The target is a LytTR family DNA-binding domain-containing protein from Cyclobacteriaceae.

Target sequence: MPVSKIYLLESVGNYVRVFYENQQPLLHKSLTYLEQKLPEDLFFRANRQYMFNLDFISQIEPYFNSTLLIVMKSGHKIDLSQRQSAKFREITGV

Starting minibinder: HPSRAERIRRAREIKLRLLVDFVEHLQMLQAAGQIGPLTPEQEAILEAIFDGFRRASEAARAQ

Predicted complex (target, then binder):
Amino acid sequence: MPVSKIYLLESVGNYVRVFYENQQPLLHKSLTYLEQKLPEDLFFRANRQYMFNLDFISQIEPYFNSTLLIVMKSGHKIDLSQRQSAKFREITGV
Amino acid sequence: HPSRAERIRRAREIKLRLLVDFVEHLQMLQAAGQIGPLTPEQEAILEAIFDGFRRASEAARAQ
């Protein structure tokens, strides 16, 4: 049985919505705060709205101009900019 | 013998479990209507969990 893990962090107002299993509790912190605390090789800061767990990616789709679309096992789809796509490849070795 | 990468992974799995436990407690409080800033006690617990992530990473990198 898989260990319950946090797979997505979403900025919602002054809170981060923490996704794990079928629950979405709120944490009164920012993604910037969490980015400084969580290991970069486990959680990737995609943009202002999202940070995701690298172990919960279902599919990585390359687009034109070297950008990537990240499809999470949960079904969330996250677009990475050219800069973040380059950073993602550097960290993951993809 | 476990590799450096395996030791880091195991230490992080433990800290992730603690973080999940912390967030599950928040979920219970929020289901009871307590949504808002963390209390000083909750802040201290969260910082201790994250400090453990940092210490494990720094120790592994130094070795």

Every structure here is predicted, and every outcome comes from comparing computed interfaces rather than from measurement.

Should I expect E47D to boost binding?

Prediction: No, expect little change. On the binder's second helix, Glu47 forms a hydrogen bond with target Tyr33 and a salt bridge with target Lys37. Aspartate keeps the negative charge but is a carbon shorter, and only grazes Tyr33. Those direct bonds appear dispensable, at least while the charge remains. The starting sequence stays as the working design.

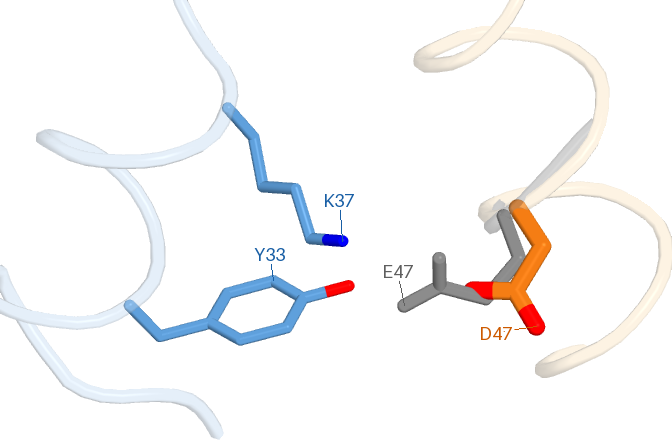
E47D beside target Tyr33 and Lys37, with the old side chain in gray, the new one in orange and target residues in blue. Only one of the repeated predictions is pictured each time, with dashes for its possible hydrogen bonds; the text follows the consensus of the predictions, so the two can differ.

What is the verdict on F22H?

Prediction: Strongly detrimental. Phe22, on the binder's first helix, only brushes target Leu27, yet with the smaller, more polar histidine the binder has no reliable placement. So light a contact hardly explains the drop, though the phenylalanine may also support the binder's own fold.

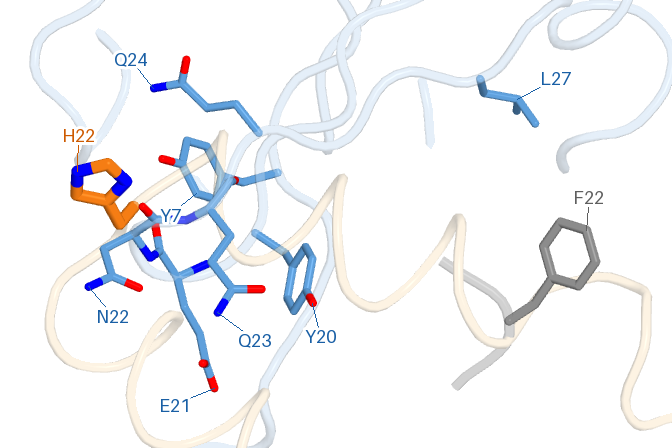
F22H laid onto the earlier pose, with target residues including Tyr20, Gln23 and Leu27.

Does P37D help, hurt or make no difference?

Prediction: It hurts badly. Binder Pro37 sits in the loop between the helices, just within reach of target Tyr15 and His28. With aspartate, no convincing complex emerges. Proline restricts the backbone, so its value may lie in shaping the loop.

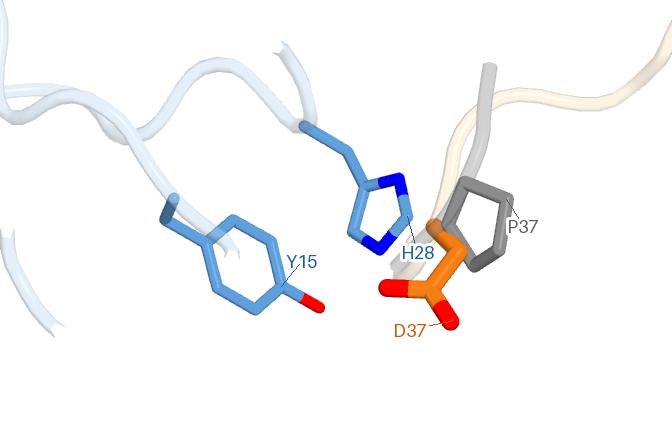
P37D overlaid on the earlier pose, near target Tyr15 and His28.

If we swap in V20L, is the binder expected to hold the target any differently?

Prediction: Yes, it loses much of its hold. Val20 on the binder's first helix rests against target Ile6 and Tyr20, whereas leucine leaves the docking uncertain. Both are hydrophobic, which suggests that the trouble is leucine's extra length or different branching.

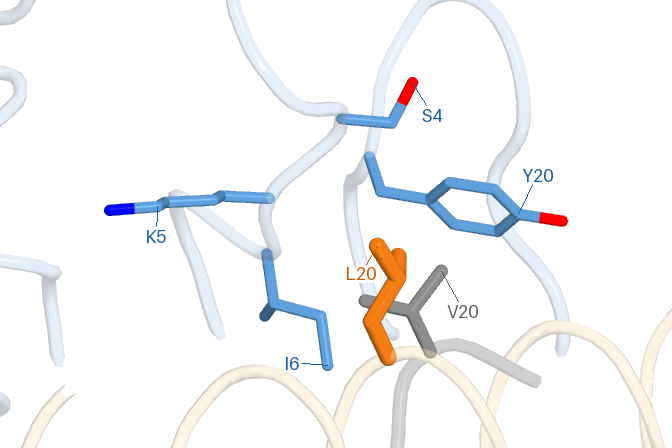
V20L placed on the earlier pose, with target Ser4, Lys5, Ile6 and Tyr20.

Should I expect stronger binding from E47K?

Prediction: No, expect a steep decline. Lysine puts a positive charge where binder Glu47 met target Tyr33 and Lys37, and the binder finds no dependable position. Since aspartate is tolerated, repulsion from Lys37 is a likelier cause than the lost bonds alone.

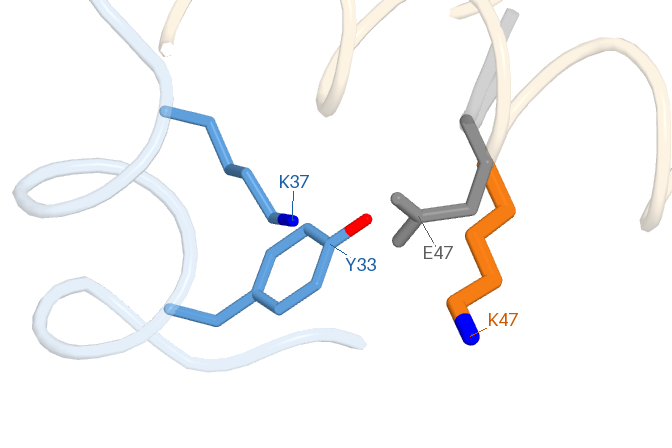
E47K superimposed on the earlier pose, beside target Tyr33 and Lys37.

Verdict on S57D?

Prediction: Beneficial. Ser57 on the binder's second helix has no consistent target partner, and aspartate only skims target Pro39. One turn away, however, binder Phe53 gains packing against target Leu38. The benefit may therefore be indirect, arising from how the helix sits. S57D is carried forward into the working design.

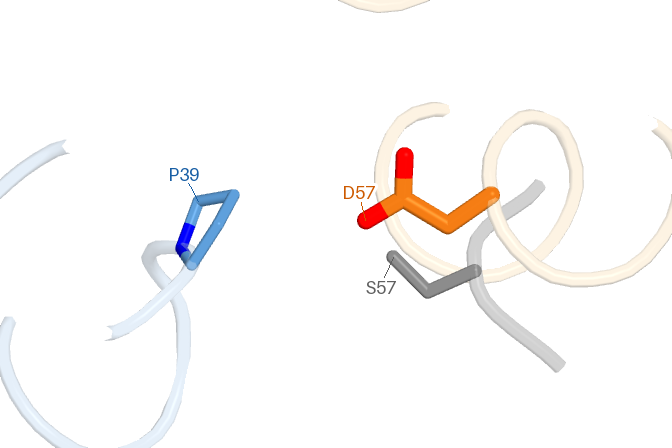
S57D next to target Pro39.

How does V23I rate: helpful, harmful or neutral?

Prediction: Neutral. In the working design, first-helix Val23 lies against target Val18 and Pro25, and isoleucine keeps the same partners. Elsewhere, binder Leu16 loses touch with target Phe43. This pose seems to have room for an extra carbon without profiting from it, and valine stays.

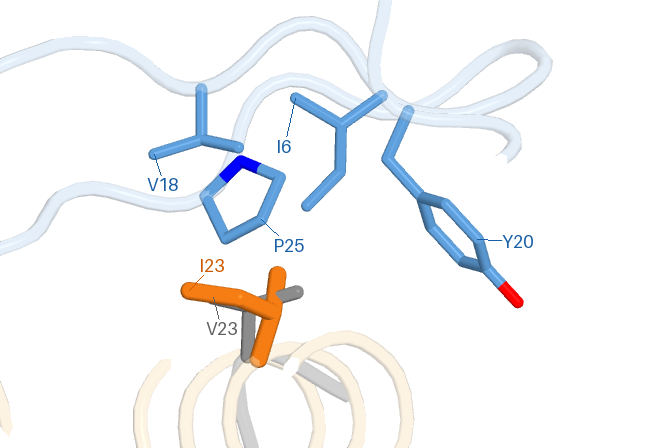
V23I among target Ile6, Val18, Tyr20 and Pro25.

Does swapping in R9K change the binder's predicted grip?

Prediction: Not really. Neither arginine nor lysine at this first-helix position makes lasting contact with the target, and the charge is conserved. The contact between binder Leu16 and target Phe43 disappears again, at no apparent cost. The mutation is not kept.

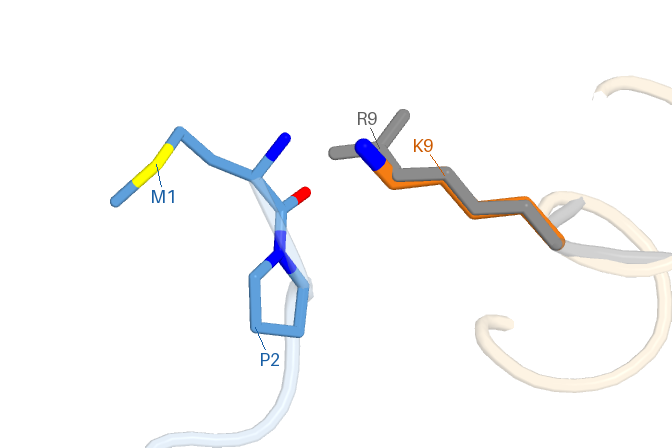
R9K with target Met1 and Pro2.

Is E47R expected to boost binding?

Prediction: No, expect a large decline. With arginine replacing binder Glu47, the bonds to target Tyr33 and Lys37 give way to an unresolved complex. Arginine and lysine differ in shape but fare alike, strengthening the inference that positive charge is unwelcome here.

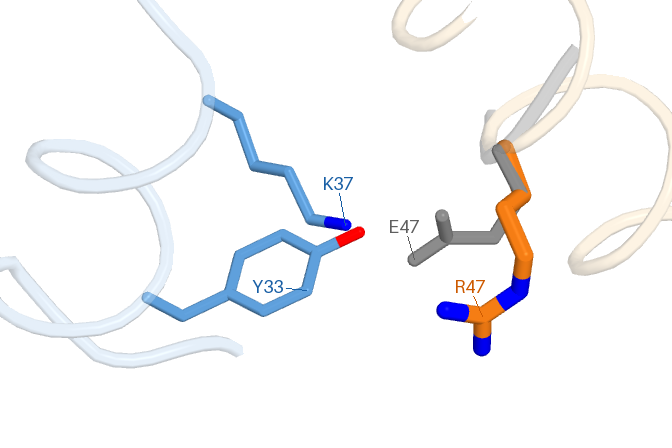
E47R laid onto the earlier pose, near target Tyr33 and Lys37.

What is the verdict on E24M?

Prediction: Neutral. Glu24 on the binder's first helix leans on target Tyr20. Methionine finds no regular partner, and the binder adopts a different pose. The more hydrophobic side chain thus yields an alternative arrangement with no advantage, and the working design keeps glutamate.

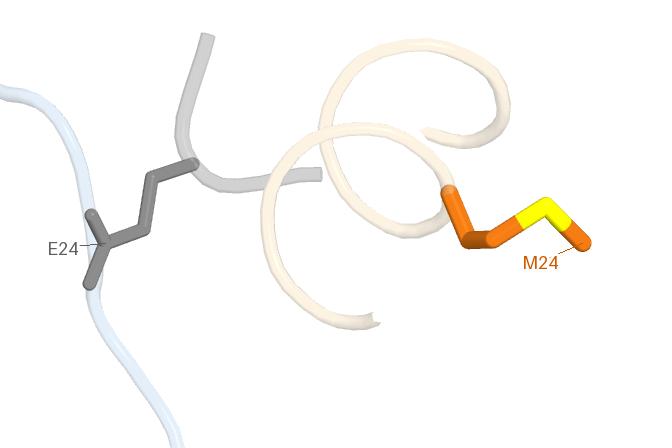
E24M with the old binder laid onto the new pose, where no target residue is close enough to draw.

Does E43L help, hurt or leave things as they are?

Prediction: It hurts severely. Glu43, early in the binder's second helix, forms a salt bridge with target Lys29. Leucine cannot pair with that charge, and the binder's placement becomes unreliable. The salt bridge may help anchor this end of the helix.

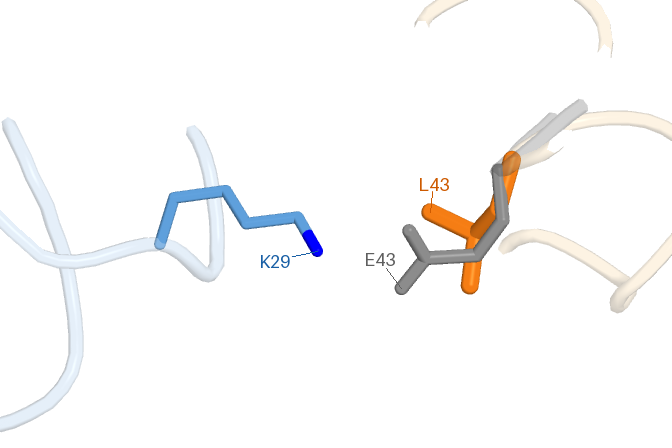
E43L overlaid on the earlier pose, beside target Lys29.

With L38F swapped in, does the modelled hold change?

Prediction: Yes, it weakens greatly. Leu38 in the binder's loop nestles against target Leu27, but the phenylalanine design has no clear binding mode. A broad, rigid ring may not fit where the branched leucine does, even though both are nonpolar.

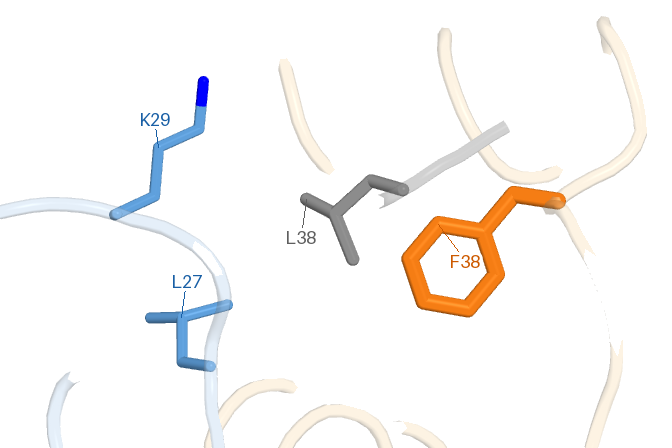
L38F placed on the earlier pose, with target Leu27 and Lys29.

Should I expect L26N to improve binding?

Prediction: No, expect a sharp decline. Leu26 on the binder's first helix also presses against target Leu27. With asparagine, the complex cannot be modelled with confidence. A polar amide is probably a poor match for this hydrophobic surface, since burying it costs hydrogen bonds to water.

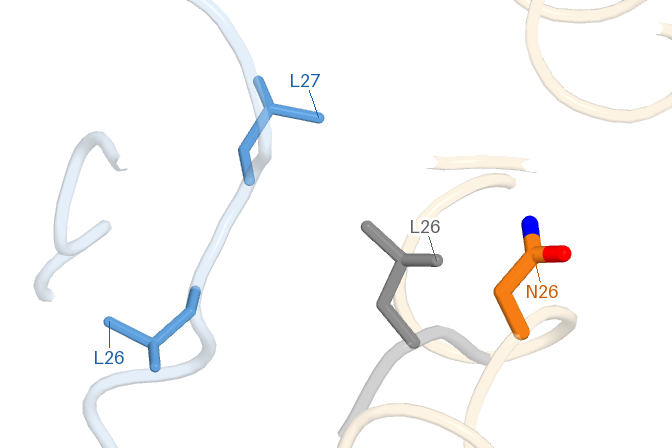
Binder mutation L26N on the earlier pose, beside the target's own Leu26 and Leu27.

Verdict on F50H?

Prediction: Highly detrimental. Phe50 on the binder's second helix sits against target Tyr33, Leu34, Lys37 and Leu38. Histidine retains a ring but adds polar nitrogens, and no trustworthy pose results. This patch seems to prefer a nonpolar partner.

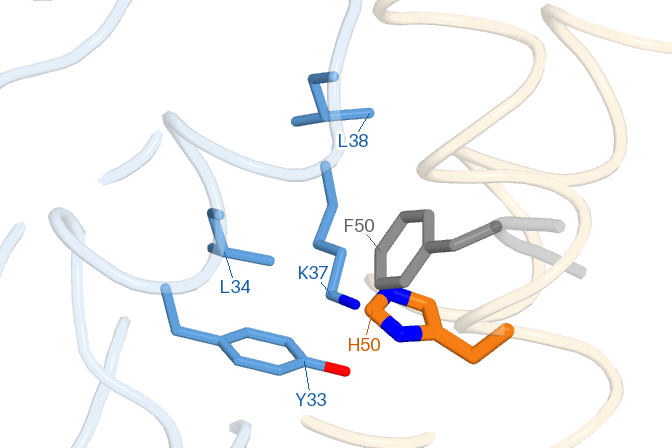
F50H superimposed on the earlier pose, among target Tyr33, Leu34, Lys37 and Leu38.

How does F50V rate: helpful, harmful or neutral?

Prediction: Neutral. Valine keeps binder Phe50's contacts with target Tyr33 and Lys37 but falls short of Leu34 and Leu38. Meanwhile, binder Asp51 gains a salt bridge to target Lys37, and binder Phe53 reaches target Leu42. These gains may offset the smaller side chain, so a ring appears optional. The working design retains Phe50.

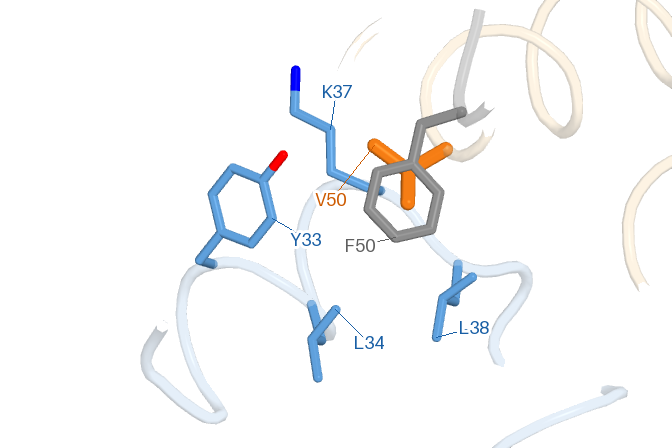
F50V with target Tyr33, Leu34, Lys37 and Leu38.

If we swap in F50Y, is the predicted hold any different?

Prediction: Yes, it is far weaker. Tyrosine adds only a hydroxyl to binder Phe50, yet the pose changes and the residue leaves target Tyr33, Leu34, Lys37 and Leu38 without settling elsewhere. Taken with histidine and valine, this suggests that the site tolerates lost bulk much better than added polarity.

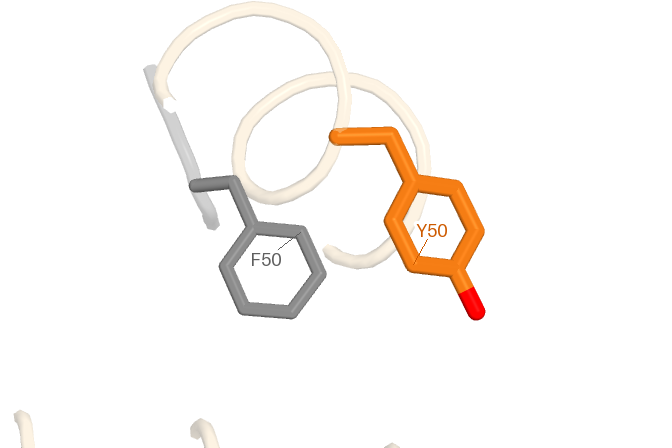
F50Y with the old binder overlaid on the new pose and no target residue near enough to show.

Should I expect a binding boost from E24Q?

Prediction: No, expect a decline. Glutamine rests on target Tyr20 just as binder Glu24 does, but lacks its charge. Elsewhere, binder Leu26 loses target Leu27 and binder Phe53 loses target Leu38, while binder Arg61 gains a salt bridge to target Asp41. The lost packing may outweigh that gain. Charge alone is an unlikely explanation, because uncharged methionine is tolerated.

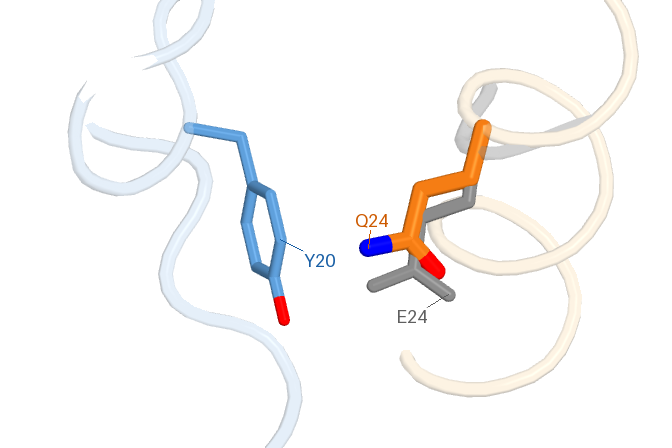
E24Q beside target Tyr20.

What is the verdict on I35P?

Prediction: Beneficial. Ile35 in the binder's loop lies against target Tyr15. Proline preserves that packing and adds a backbone hydrogen bond to the same residue, perhaps by holding the loop in a suitable shape.

The pose also shifts. Binder Arg12 trades target Pro39 and Asp41 for packing against Leu42 and a salt bridge with Asp55. Binder Glu13 meets target Met1, while binder Leu16 leaves target Phe43. The benefit may therefore extend well beyond the loop. I35P joins S57D in the working design.

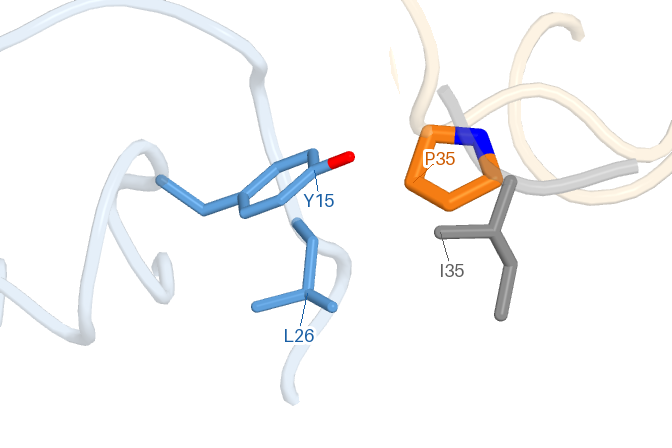
I35P with target Tyr15 and Leu26.

On this working design, does V23I help, hurt or make no difference?

Prediction: It hurts a great deal. Binder Val23 now sits against target Ile6 and Tyr20, and isoleucine moves to Val18 and Pro25 as the pose shifts. Binder Arg12 returns to target Asp41, giving up Leu42 and Asp55, and binder Glu13 loses target Met1. Binder Leu16 and Leu19 regain target Phe43 and Ile6, respectively.

The extra carbon seems to undo the arrangement that came with I35P, so a mutation that is neutral in one background can be costly in another. Valine stays.

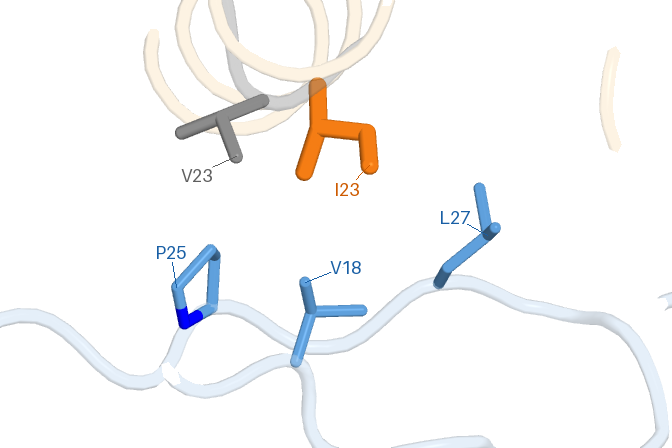
V23I with the old binder laid onto the new pose, near target Val18, Pro25 and Leu27.

The best design overall carries S57D and I35P. It is predicted to be far better than the starting design, with a confidently modelled interface.

Final sequence: HPSRAERIRRAREIKLRLLVDFVEHLQMLQAAGQPGPLTPEQEAILEAIFDGFRRADEAARAQ

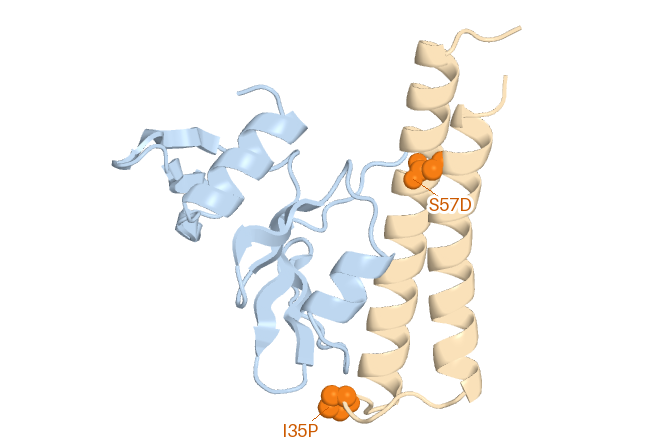
The whole final complex, with the target in pale blue, the binder in pale orange and the side chains changed by S57D and I35P as orange spheres.

For this target, the predictions favor closely fitted hydrophobic side chains with complementary charges around them. On the binder's first helix, Leu19, Phe22, Val23 and Leu26 cover a surface that includes target Ile6, Val18, Tyr20, Leu27 and Phe43. They favor keeping binder positions 22 and 26 nonpolar, and valine over the larger residues tried at 20 and, in the final pose, 23. Binder Arg12 and Lys15 supply positive partners for target Asp55 and Asp41.

In the binder's loop, the preference is for prolines at 35 and 37, against target Tyr15 and His28, and for leucine rather than phenylalanine at 38.

On the binder's second helix, the predictions favor acidic residues at 43 and 47, facing target Lys29 and Lys37, along with aspartate at 57. Binder Phe53 covers target Leu38 and Pro39, and position 50 suits a nonpolar side chain such as phenylalanine or valine. The changes they count against are losing the acid at 43, placing a positive charge at 47 and putting a polar ring at 50.